Q: The target is a histidine phosphatase family protein from Phyllobacteriaceae.

Target sequence: MLREGGQVVLVNEAYSLATGRHASEDIENCRTQQTLSDRGRQQAGKMGALFYARSAPVELVLTSKHCRAQETASIAFRDSKIEVFEPLNELSADEELQAHQIEATISRIQEYGGSGNLIMVSHPSNIAALTGVTPRPGEAIVVMPADNKLTIAARITFN

Starting minibinder: GYRLLTEFEFKFFKDEVDEIKLDIKVDGNTKIAIIIVNPTGFSITFEINLLAFGIKKDDDFKVKTYLKEDKDGDPLLGIRLFKKDDNN

Structure prediction before any mutation:
Amino acid sequence: MLREGGQVVLVNEAYSLATGRHASEDIENCRTQQTLSDRGRQQAGKMGALFYARSAPVELVLTSKHCRAQETASIAFRDSKIEVFEPLNELSADEELQAHQIEATISRIQEYGGSGNLIMVSHPSNIAALTGVTPRPGEAIVVMPADNKLTIAARITFN
Amino acid sequence: GYRLLTEFEFKFFKDEVDEIKLDIKVDGNTKIAIIIVNPTGFSITFEINLLAFGIKKDDDFKVKTYLKEDKDGDPLLGIRLFKKDDNN
Repeated sequence: MLREGGQVVLVNEAYSLATGRHASEDIENCRTQQTLSDRGRQQAGKMGALFYARSAPVELVLTSKHCRAQETASIAFRDSKIEVFEPLNELSADEELQAHQIEATISRIQEYGGSGNLIMVSHPSNIAALTGVTPRPGEAIVVMPADNKLTIAARITFN
Repeated sequence: GYRLLTEFEFKFFKDEVDEIKLDIKVDGNTKIAIIIVNPTGFSITFEINLLAFGIKKDDDFKVKTYLKEDKDGDPLLGIRLFKKDDNN
């Protein structure tokens, strides 16, 4: 639901060249990270068009620090305010840090009271932990907070 | 009567879409899948979780759609979900 604003939408990274990790990946250096494919960049462009048609525009975009998530966000939502929100990063293998990421994300959603849409760009493992479903590349999942967890209101996939 | 529970609206760019087809499927009384097909390249699947909007098995509901244009001539597809009032 993007008609009146105030909704939260989790967006999975667009198509990337590979989802594997290198031991030398540096979160501060995009050259060490996997990037969007040409298909992924085209997908991200189409996603942005789907979110424009309302009196309730995108108010804020929060993104993972990983460069492929930032690129997805910047292409899809280039006219919006985009900020890094580190709990949206790929889930940590450390169980304590992983739990903190999930809790911080749900808390941020519960605190959101804006009239426009809040977009959160993240990764398959993080979104799966938040929603119980593994998203497809570029998939958008509309969520509503419910009793310290999230209910899926709608899913939008681009094929 | 029927009351509106939610509405979704999608914008398409007219030079990227030459046809919008809707294929509405109800899966197990808990989901509506709306498949938007562009014959020239891509499809969009929009799944609404009926239970999230308080529509349970055997509840009377309606899905209505509209297609219009914005001020620039770009198509706007709306999808509205209604539930019948219990007191009628």

A: Every structure and effect described here comes from comparing computed models, not from measurement.

Q: What is the expected affinity change for the binder's F46R+F53P variant?

A: A large decrease. Binder F46 rests against target A154 and I156, and loop residue F53 against target A153. The variant has no reliable placement, plausibly because it puts a charge on a nonpolar patch and removes both aromatic rings.

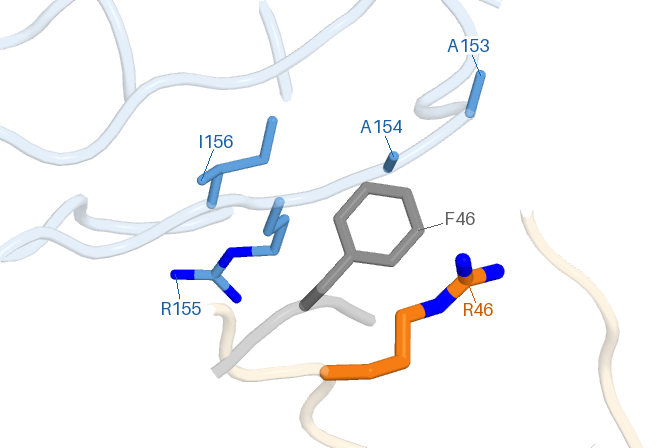
F46R beside target A153, A154, R155 and I156, with the old side chain gray, the new one orange and target residues blue. Throughout, dashed lines are the polar contacts of just the one model drawn; the description keeps to bonds found in a majority of the models.

Q: Can you predict the consequence of T6Y+F53Y for target engagement?

A: Probably much weaker engagement. Binder T6, in the first strand, has no steady target partner, while F53 meets target A153. With both tyrosines the binding mode is uncertain, so contacts cannot say which is responsible.

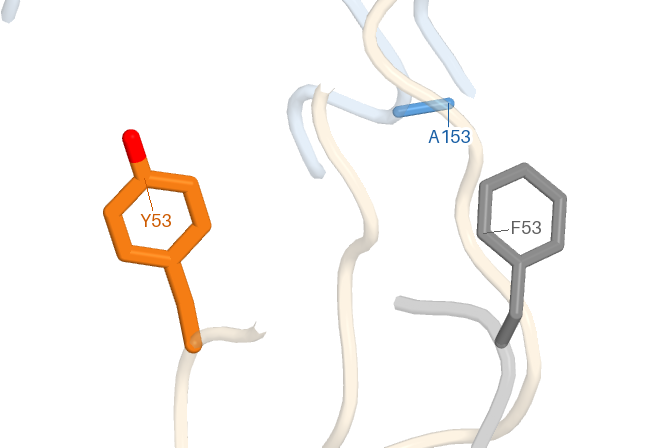
F53Y near target A153, with the variant overlaid on the earlier pose.

Q: What's the binding outcome of T6L+F46Q?

A: A large predicted reduction, again without a dependable pose. Polar glutamine may be a poor substitute for the ring against target A154 and I156, though T6L could contribute.

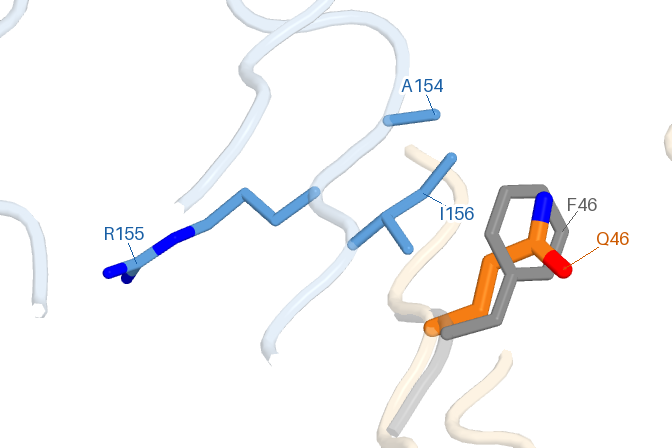
F46Q beside target A154, R155 and I156.

Q: If we make F8W+N38L, do we lose affinity?

A: No, we are predicted to gain it, and this becomes the baseline. Binder position 8 trades packing against target A154 for a hydrogen bond to target Q7. Binder L4 now meets target L2, and binder F42 meets target F158 and N159. Position 38, in the third strand, has no steady contact either way, but the two replacements' effects cannot be separated here.

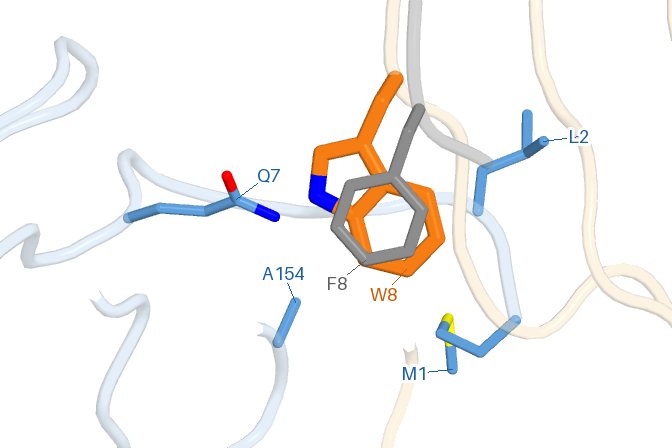
F8W with target M1, L2, Q7 and A154.

Q: Relative to the baseline, would E9W+F42W be expected to raise or lower binding?

A: Neither; it would likely leave binding unchanged, so the baseline stays. Binder W42 keeps target K46, F158 and N159 and adds R39, Q42 and Q43. Binder position 9 moves from target R54 to A53, and binder E16 gains a salt bridge to target K46, but F10 loses target I156. A wider footprint need not be a better one.

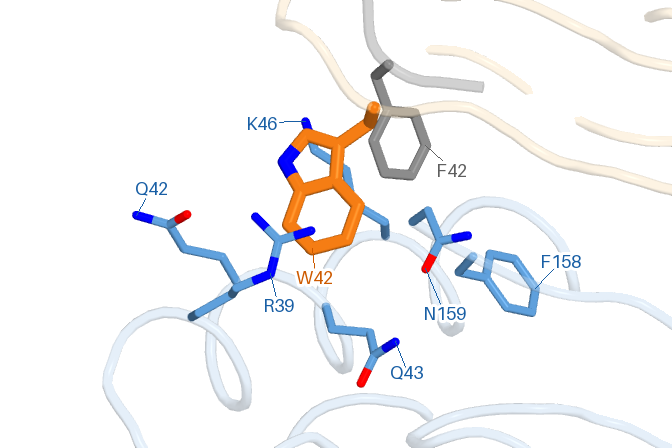
F42W among target R39, Q42, Q43, K46, F158 and N159.

Q: What affinity change is expected for R3L+W8T?

A: A decrease. Binder position 3 loses only a faint touch on target M1. Threonine at 8 gives up the hydrogen bond to target Q7 and merely grazes R54, while binder L4 and F46 lose target L2 and A154, respectively. Position 8 may need a larger side chain.

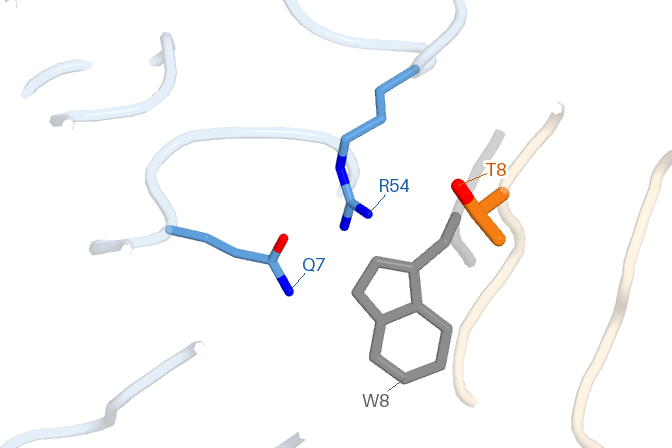
W8T with target Q7 and R54.

Q: What does T6E+F53R mean for target engagement?

A: Probably much weaker engagement. Binder position 6 stays marginal. Arginine at 53 only brushes target Q7, V142, A153 and A154, where phenylalanine sat against A153, and binder L4 and F10 lose packing too. This largely nonpolar patch may disfavor charge.

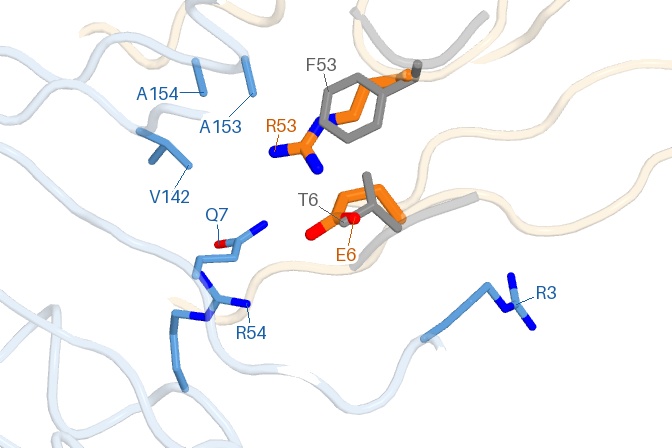
F53R and T6E with target R3, Q7, R54, V142, A153 and A154.

Q: How does binding fare with F42L+F46Q?

A: It falls sharply in the prediction. Both replacements lie in the binder's fourth strand, which pairs with the target's backbone. Position 42 loses target K46 and F158, keeping N159, and position 46 loses target A154, keeping I156. Thinner nonpolar cover along this strand is a likely cause.

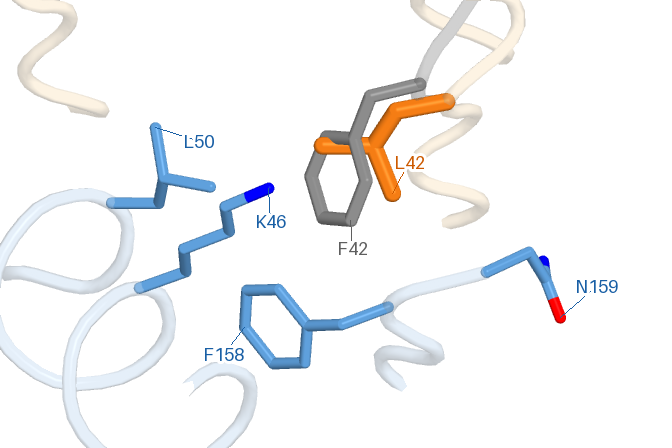
F42L with target K46, L50, F158 and N159.

Q: Does F46L+F53Y cost us affinity?

A: No, modelled affinity rises, and both are carried forward. Binder L46 holds target I156, while Y53 reaches beyond target A153 to L2 and M144. That reach may outweigh the lost contacts of position 46 with target A154 and binder L4 with target L2. F53Y fares badly alongside T6Y, so its context appears to matter.

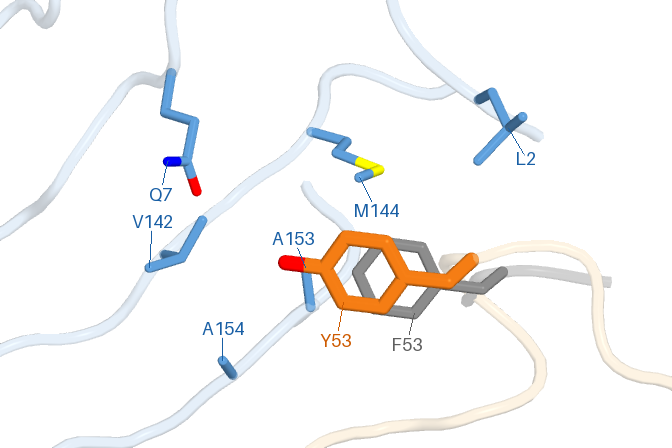
F53Y with target L2, Q7, V142, M144, A153 and A154.

Q: Would W8F be expected to raise or lower binding?

A: Raise it, most likely, giving a new baseline. By now binder W8 only skims target Y52, A154 and I156, whereas phenylalanine settles against A154 and I156. This lone replacement suggests the smaller ring fits better in this background.

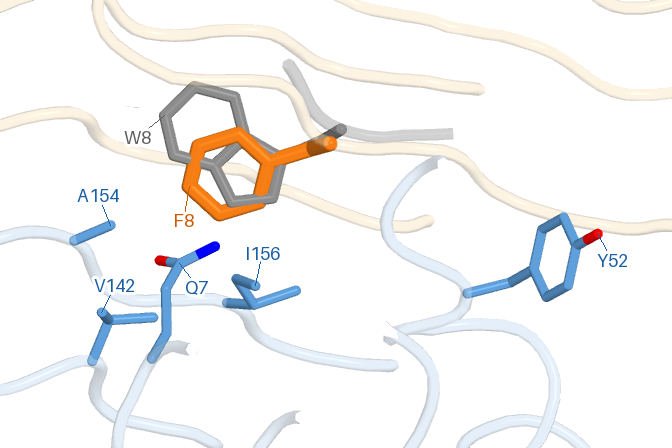
W8F with target Q7, Y52, V142, A154 and I156.

Q: What is the expected affinity change for K31L+R80E?

A: An increase, and both join the baseline. Binder R80, in the sixth strand, lies near target R54, so glutamate may relieve repulsion between positive charges. Neither new residue makes a steady target contact, and a contribution from K31L in the third strand remains possible.

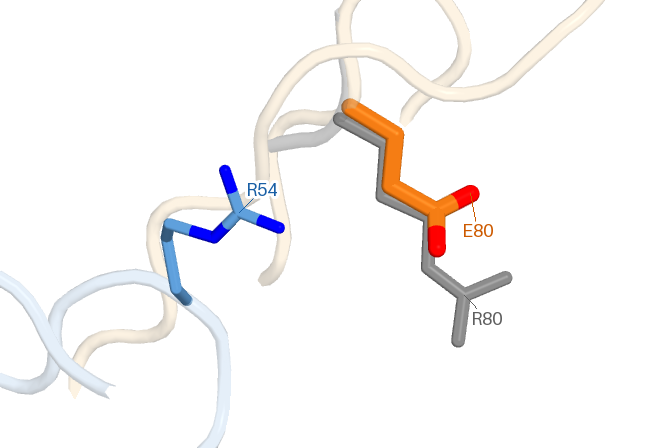
R80E with target R54.

Q: What do you predict for engagement with L46E+E47D?

A: Probably far weaker engagement. Binder D47 keeps the backbone hydrogen bond to target R155, and E46 still meets target I156, but binder F8 loses that residue. The likely cost is burying a carboxylate against a nonpolar side chain, although aspartate also tends to suit strands poorly.

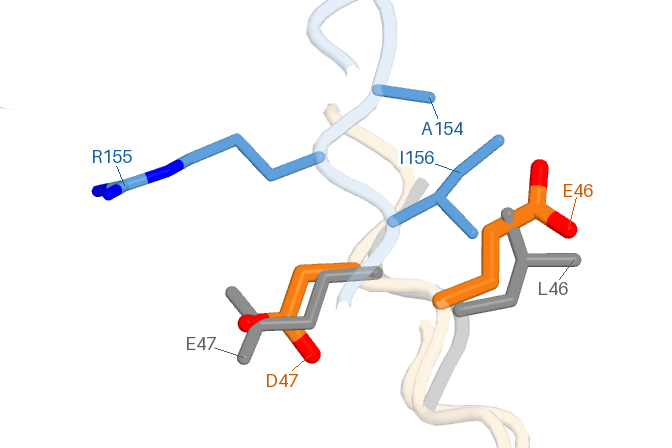
L46E and E47D beside target A154, R155 and I156.

Q: What's the binding outcome of S43N+L46F?

A: A predicted reduction. Binder N43 keeps its backbone bond to target N159 and adds another hydrogen bond there. F46 still meets target I156, but binder F8 shifts from I156 to target Q7. The two rings may crowd each other, though this trial does not isolate that.

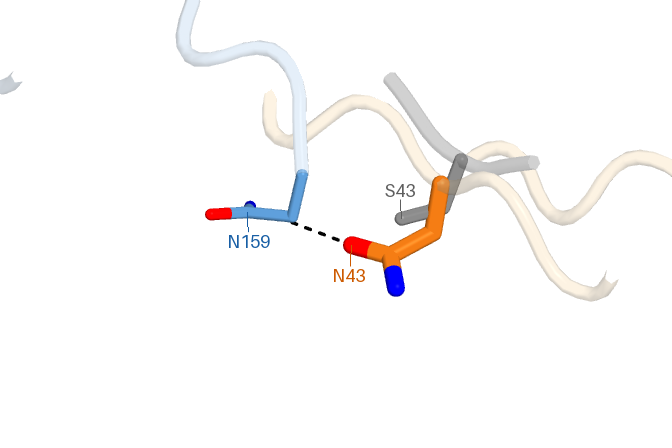
S43N beside target N159.

Q: If we make E9M+A52W, do we lose affinity?

A: Yes, predicted affinity falls. Binder position 9 remains peripheral. In the loop, binder W52 keeps target A153, adds L2, M144 and I152, and hydrogen-bonds to T151. However, binder Y53 loses target M144, so tryptophan may displace a more useful contact.

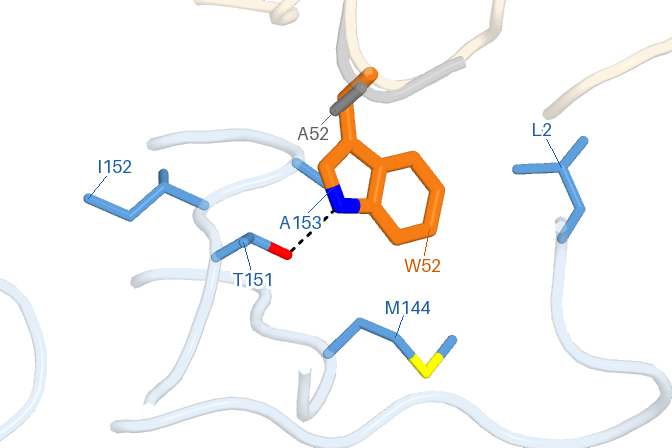
A52W with target L2, M144, T151, I152 and A153.

Q: Against the baseline, is N49V+Y53Q predicted to raise or lower binding?

A: Lower it greatly, most likely. Binder N49 hydrogen-bonds to the backbone of target I152 and A153, and Y53 lies against target M144 and A153. Neither replacement holds a steady contact and the binder shifts position, suggesting that this end anchors it.

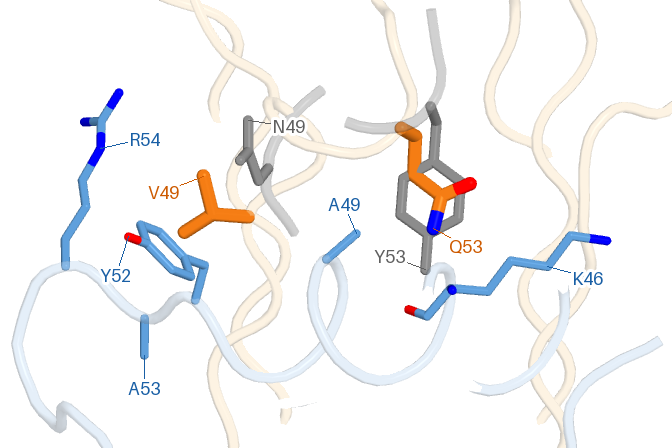
N49V and Y53Q with target K46, A49, Y52, A53 and R54, the old binder overlaid on the variant's pose.

Q: Which design is best overall?

A: The one carrying K31L+N38L+F46L+F53Y+R80E, with position 8 back at phenylalanine. It is predicted to bind far better than the start, with a confidently modelled interface.

Its sequence: GYRLLTEFEFKFFKDEVDEIKLDIKVDGNTLIAIIIVLPTGFSITLEINLLAYGIKKDDDFKVKTYLKEDKDGDPLLGIELFKKDDNN

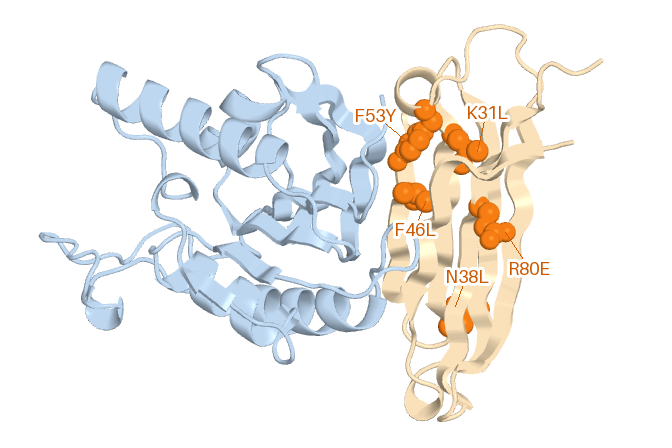
The whole final complex, target pale blue and binder pale orange, with side chains that differ from the start as orange spheres.

Q: What does this target want from a binder?

A: The predictions favor strand pairing, with binder S43, T45, E47 and N49 bonded to the backbone of target N159, T157, R155 and A153. Around it they favor fitted nonpolar side chains: binder F8 and L46 on target I156, F10 and I44 on target L50, F13 on target A49, and aromatic F42 on target K46 and F158. Binder E16 adds a salt bridge to target K46.

At the loop end, they favor asparagine at binder position 49, a small residue at 52, and tyrosine at 53 against target M144 and A153. Though the evidence comes mostly from paired replacements, they argue against polar or charged residues at 46, losing the aromatic ring at 8 or 53, positive charge near target R54, and bulk that displaces a neighbor's contacts.